The target is a cyclophilin-like fold protein from an uncultured Cohaesibacter species, and the sequence shown may be one domain of it. Its site combines exposed aromatic and aliphatic side chains with an aspartate and several loops. The binder is a 76-residue minibinder.

Target sequence: MANETRITLTVRDAVINAVLDDSSTSGDLLSRLPLTLDLQGYEFDFCGVMPVALAYDESEATVGWKDGDIAFGPGANWFTILYGGQEQSGSSGPLVKFGRITDPLSRLDQLPRSISVTINRAD

Starting binder: RPPRLEAHVHPAGSPEPLPVLAIRPADDDDDPDAYDVTVELDDGRTATLRVRVNPFPRYEDLEDADEPLAARLRRV

All structures and binding outcomes here are computed predictions, with no affinity measurements behind them. Each design applies script-chosen substitutions to the best design so far, initially the starting binder, and is compared with it. Substitutions always refer to the binder, and the contact partners named belong to the target.

## Design 1

F56S replaces a loop phenylalanine lying against target D45, W65, W78, T80, S92 and L95. R72E replaces a strand arginine that rests on Y42 and W78 and forms a salt bridge with D45. Against the target, this form is predicted to perform far worse than the starting binder. No reliable binding mode emerges. Serine gives up a large nonpolar surface and glutamate would face a like charge, so either could be responsible.

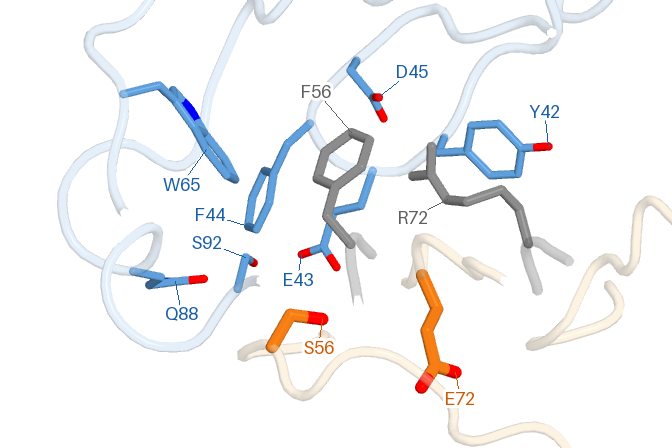
F56S and R72E laid onto the earlier pose near target D45, W65 and S92, with old side chains gray, new ones orange and target residues blue. Throughout, dashed lines are the polar contacts of just the one model drawn; the text goes by what most predictions agree on, which may be fewer bonds.

## Design 2

H10R alters a strand residue touching target V49, and S14D a loop residue that only grazes it. The pair leaves predicted binding about as it is, and is not kept. Binder R10 holds V49, reaches W78 and hydrogen-bonds to the A76 backbone, while D14 has no lasting partner. Binder F56 loses S92, which may offset the gains.

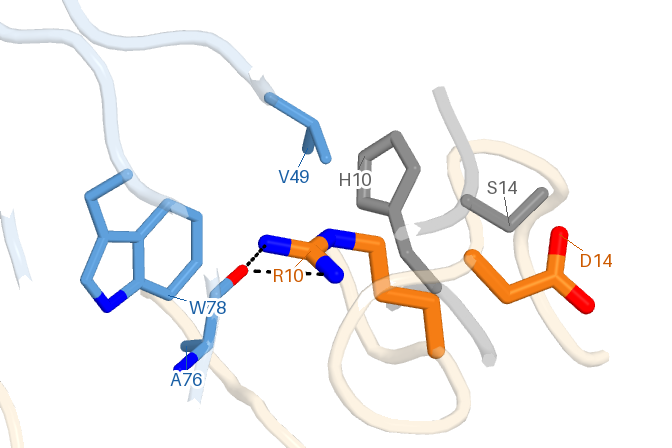
H10R and S14D with target V49, A76 and W78.

## Design 3

H10V changes the histidine against target V49, and F56M the ring beside W65, W78 and L95. The change seems to hurt predicted binding severely, and the binder cannot be placed with confidence. Both new residues are hydrophobic, suggesting that shape or aromatic character also matters at one or both positions.

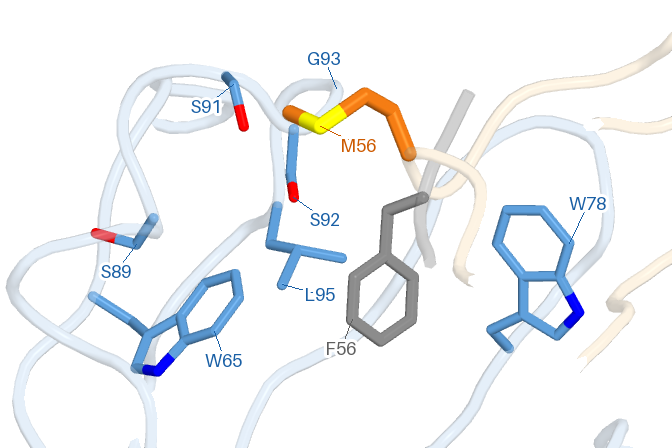
F56M laid onto the earlier pose among target W65, W78, S92 and L95.

## Design 4

A71Y enlarges a strand residue in marginal contact with target W78. R74D replaces an arginine that hydrogen-bonds to the G41 backbone and lies against Y42 and the like-charged R113. This form is predicted to perform far worse, with no dependable pose. Although aspartate could complement R113, it may be too short to preserve the other contacts. The bulky tyrosine could also be at fault.

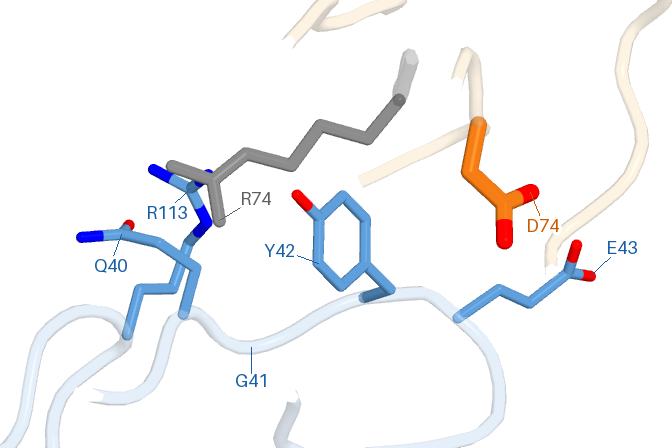
R74D with target Q40, G41, Y42 and R113.

## Design 5

R72T changes the arginine that pairs with target D45 and rests on Y42 and W78. L73M changes its neighbor, which merely brushes Y42. Together they weaken predicted binding greatly and leave the pose unresolved. Loss of the salt bridge and of arginine's reach is the likelier cause, though it is not isolated.

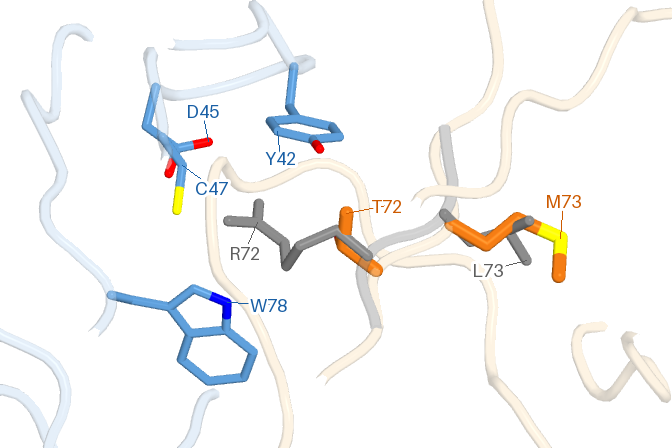
R72T and L73M laid onto the earlier pose near target Y42, D45 and W78.

## Design 6

H8S replaces a strand histidine that contacts target Q40 and hydrogen-bonds to Y42. A70I enlarges a strand residue against A76 and W78. The change seems to hurt predicted binding. Binder S8 scarcely reaches its partners and I70 finds no new ones, while R74 loses R113 and H10 gains a hydrogen bond to the A76 backbone. Losing the histidine's contacts plausibly contributes.

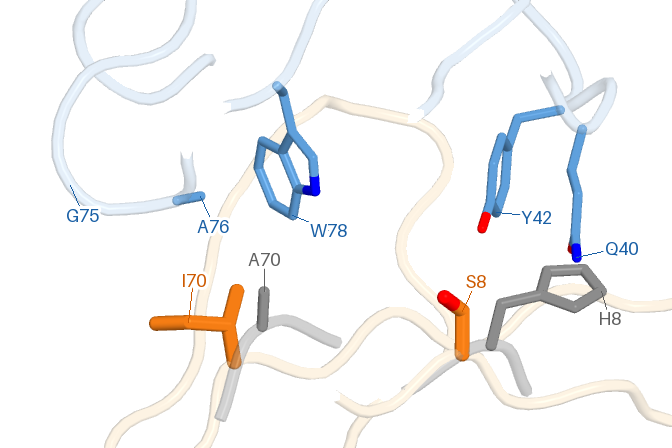
A70I and H8S with target Q40, Y42, A76 and W78.

## Design 7

V53K alters a loop residue with no persistent target contact, and Y59M a helix residue lying on target G75 and A76. This form is predicted to perform better and becomes the best design so far. Binder K53 forms a salt bridge with E43, and M59 settles on P74. Binder L62 now meets G75, and N54 hydrogen-bonds to S91 and touches S92, which F56 releases. The charge pair, a better fit of the helix, or both may explain the gain.

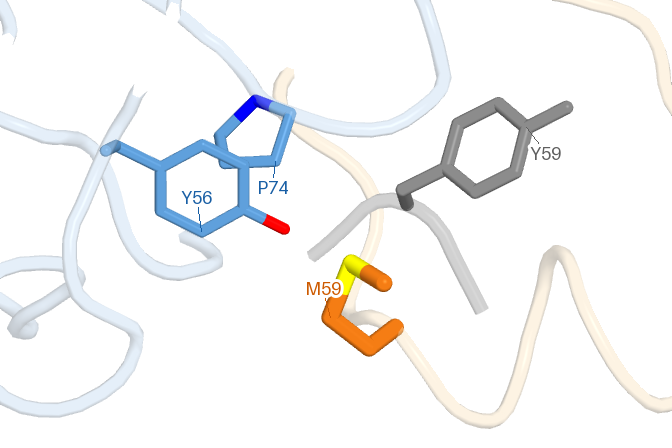
Y59M near target Y56 and P74, with the old binder laid onto the new pose.

## Design 8

A70L enlarges the alanine on target W78, and R75A trims a residue whose backbone hydrogen-bonds to R113. The pair weakens predicted binding. The backbone bond survives, binder L70 adds A76 and P15 gains P51, but N54 loses its bond to S91. These contacts do not clearly explain the decline.

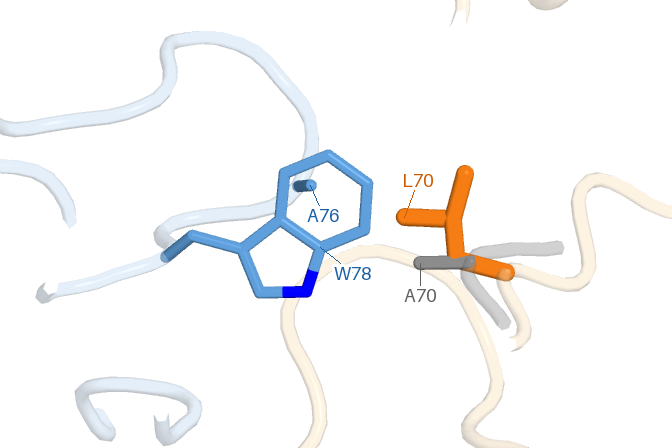
A70L with target A76 and W78.

## Design 9

H10Y changes the histidine on target V49, and M59V the methionine on target P74. The change seems to help predicted binding, and both substitutions are carried forward alongside V53K. Binder Y10 spans V49 and W78, while V59 keeps P74. The gain comes despite binder N54 losing its bond to S91, and F56 losing L82 and a backbone bond to G93. The larger ring and the less flexible valine may each contribute. Arginine at position 10 also reached W78 in design 2, without a net gain.

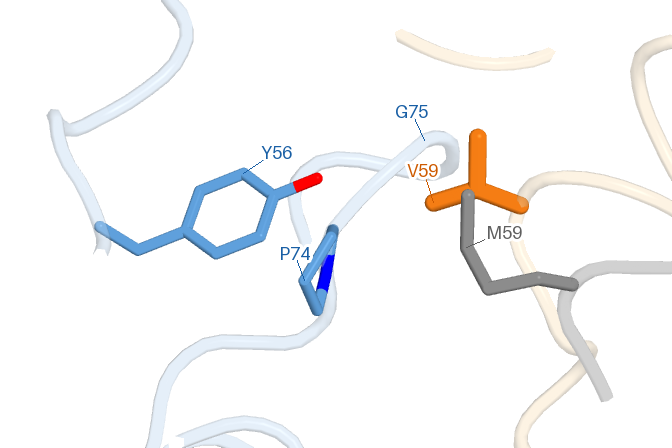
M59V with target Y56, P74 and G75.

## Design 10

S14D changes the serine at the edge of target V49. F56L replaces the ring that now contacts W65, W78, S92, G93 and L95. This form is predicted to perform far worse than the best design so far. Binder D14 remains peripheral, and L56 keeps only W65 and S92. Binder N54, R58 and L62 lose S92, P94 and G75, respectively. Since S14D appeared tolerated in design 2, an underfilled pocket is the likelier cause.

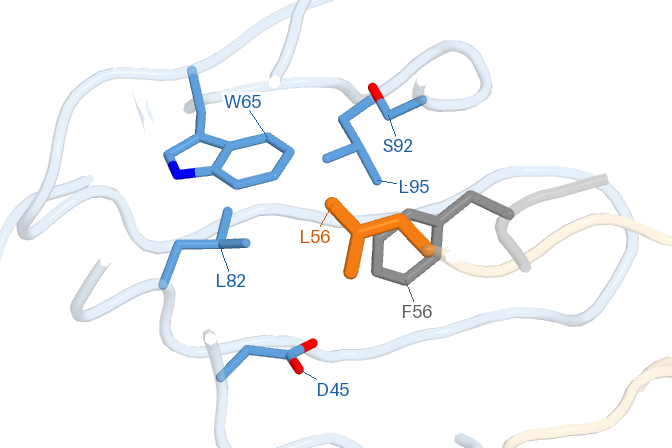
F56L near target W65, S92 and L95, with the old binder laid onto the new pose.

## Design 11

F56L again replaces the ring between target W65 and W78, here with A70S at the alanine resting on W78. The pair weakens predicted binding greatly. The pose shifts, with binder L56 against W65, S91 and S92, although S70 keeps W78. Binder P55 gains F44, but G13 loses its backbone hydrogen bond to A76. Leucine apparently anchors the loop less well.

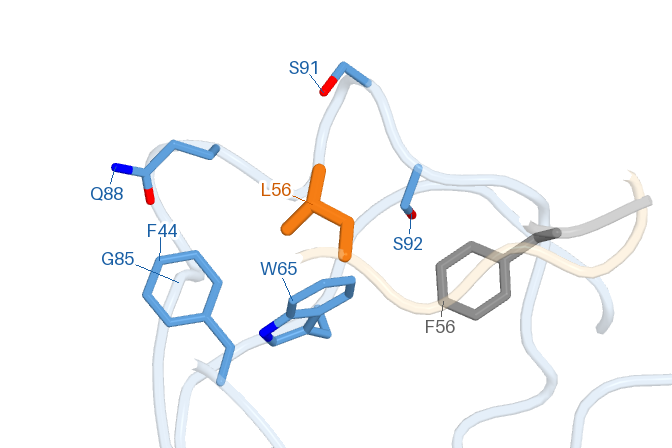
F56L near target F44, W65, S91 and S92, with the old binder laid onto the new pose.

## Design 12

R72Q replaces the arginine that pairs with target D45 and lies along Y42, C47 and W78. R74Y replaces the one that contacts Y42 and hydrogen-bonds to Q40 and the G41 and R113 backbones. The change seems to hurt predicted binding severely, leaving no credible pose. Glutamine cannot form the salt bridge, and tyrosine is unlikely to reproduce the hydrogen-bond network. Their separate effects are unknown.

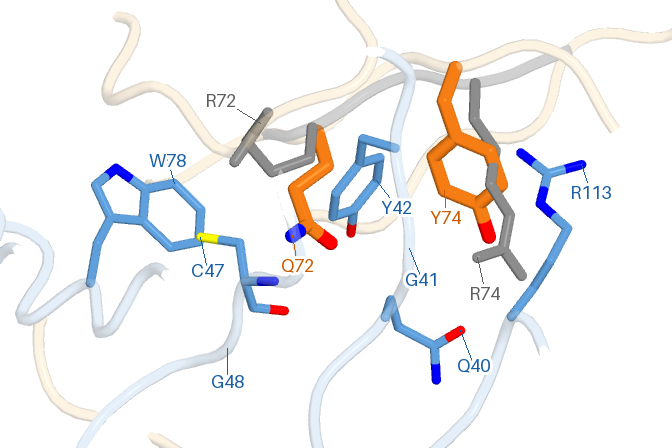
R74Y and R72Q laid onto the earlier pose near target Q40, Y42, C47, W78 and R113.

## Design 13

P55K replaces a loop proline that just reaches target W78, and A70S the alanine against that ring. This form is predicted to perform worse. Binder K55 meets S91 and S92, and hydrogen bonds form from K55 to S91, S70 to W78 and N54 to E43. However, binder F56 loses W65, N54 loses S92, and G13 loses its bond to A76. Removing proline may let the loop rearrange at the expense of established contacts.

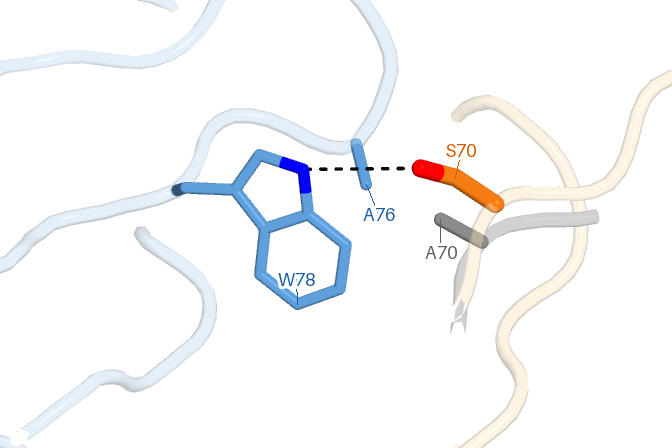
A70S with target A76 and W78.

## Design 14

P2R alters a loop residue with no regular target contact, and P55K the proline near target W78. The pair weakens predicted binding. Binder R2 stays off the interface, while K55 and R52 hydrogen-bond to S91 and N54 to E43. Binder G13 again loses its bond to A76, and P15 leaves V49. The recurring pattern points to P55K.

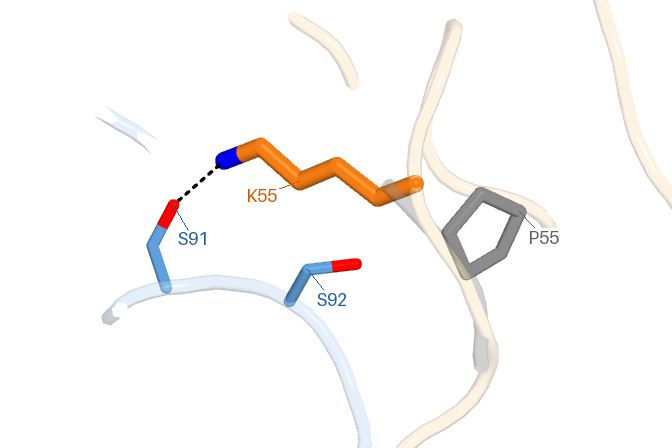
P55K with target S91 and S92.

## Design 15

F56L changes the ring beside target W65 and W78, and R58G removes a loop side chain resting on P94. The change seems to hurt predicted binding. The pose moves, placing binder L56 against F44, S91 and S92, with G58 only skimming W78 and G93. Binder P57 picks up W65, which may partly compensate, but the bond from G13 to A76 is lost.

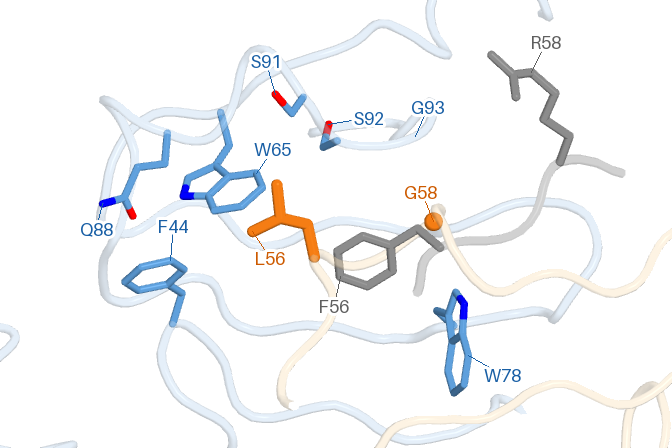
F56L and R58G near target F44, W65, W78 and S92, with the old binder laid onto the new pose.

## Design 16

S14D and P55K alter residues in slight contact with target V49 and W78, respectively. This form is predicted to perform worse. Binder D14 adds no contact, and K55 again bonds to S91 as N54 turns from S92 to E43. Binder G13 loses its bond to A76, and R58 loses P94. The new polar contacts apparently do not repay these losses.

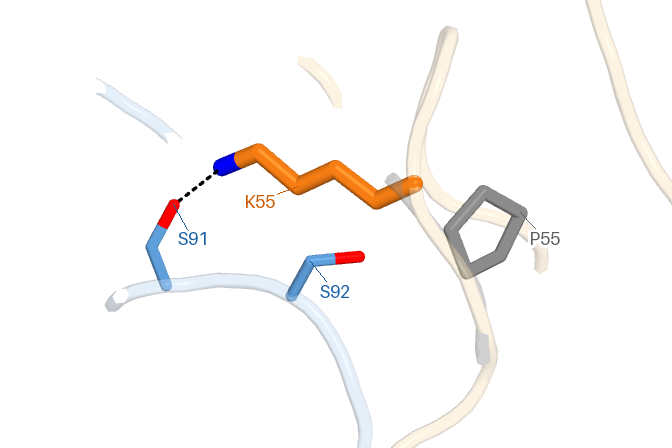
P55K beside target S91 and S92.

## Design 17

P55K and F56L change adjacent residues, the proline bordering target W78 and the ring spanning W65, W78 and L95. Together they weaken predicted binding greatly. Binder K55 hardly reaches S91 and S92. Binder L56 keeps W78 and L95 and makes backbone hydrogen bonds to S92 and G93, but leaves W65, while G13 and R58 lose their contacts with A76 and P94. The loop probably suffers from losing both its rigidity and its ring.

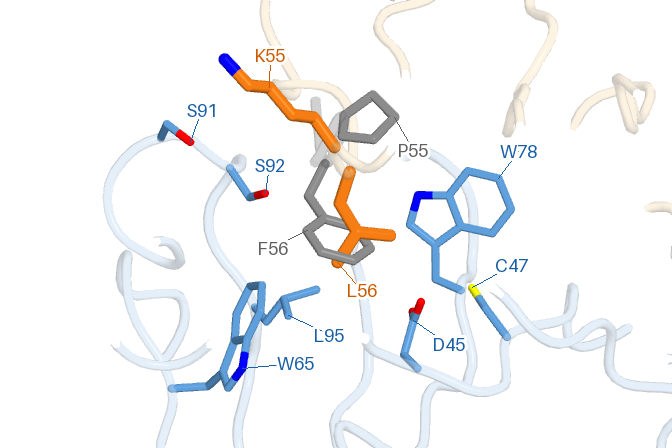
F56L and P55K with target W65, W78, S91, S92 and L95.

## Best design and target preferences

Design 9 is the best overall, differing from the start by H10Y, V53K and Y59V. It is predicted to bind far better than the starting binder, with a confidently modelled interface.

Final binder: RPPRLEAHVYPAGSPEPLPVLAIRPADDDDDPDAYDVTVELDDGRTATLRVRKNPFPRVEDLEDADEPLAARLRRV

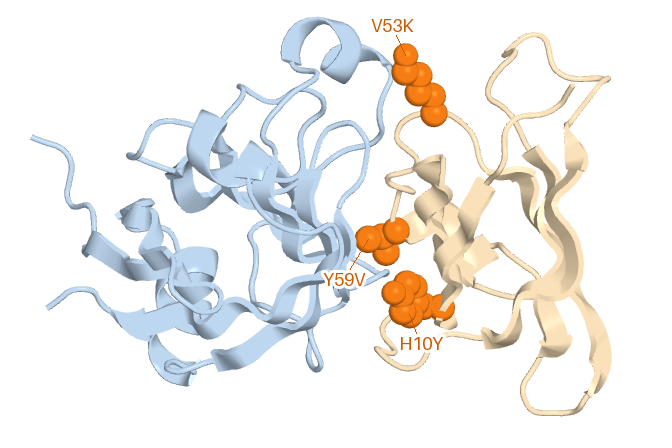
The whole final complex, with the target pale blue, the binder pale orange and side chains that differ from the start as orange spheres.

Because substitutions came in pairs, preferences at single positions are inferences. The predictions favor phenylalanine at binder position 56, filling the space by target W65, W78 and L95, with proline before it. They favor arginine at 72, to pair with target D45 and lie along Y42 and W78, and at 74, to hydrogen-bond around Q40, G41 and R113 despite the nearby positive charge.

Around this core, the models favor binder H8 against target Y42, Y10 across V49 and W78, a small alanine at 70, and valine at 59 against target P74. Lysine at 53 accompanies a predicted gain, although its salt bridge to target E43 is not among the final model's steady contacts.

The predictions disfavor smaller or nonaromatic residues at 56, replacement of R72 or R74, and lysine at 55. Extra hydrogen bonds to target S91 or E43 do not appear worth disturbing the backbone bond between binder G13 and target A76.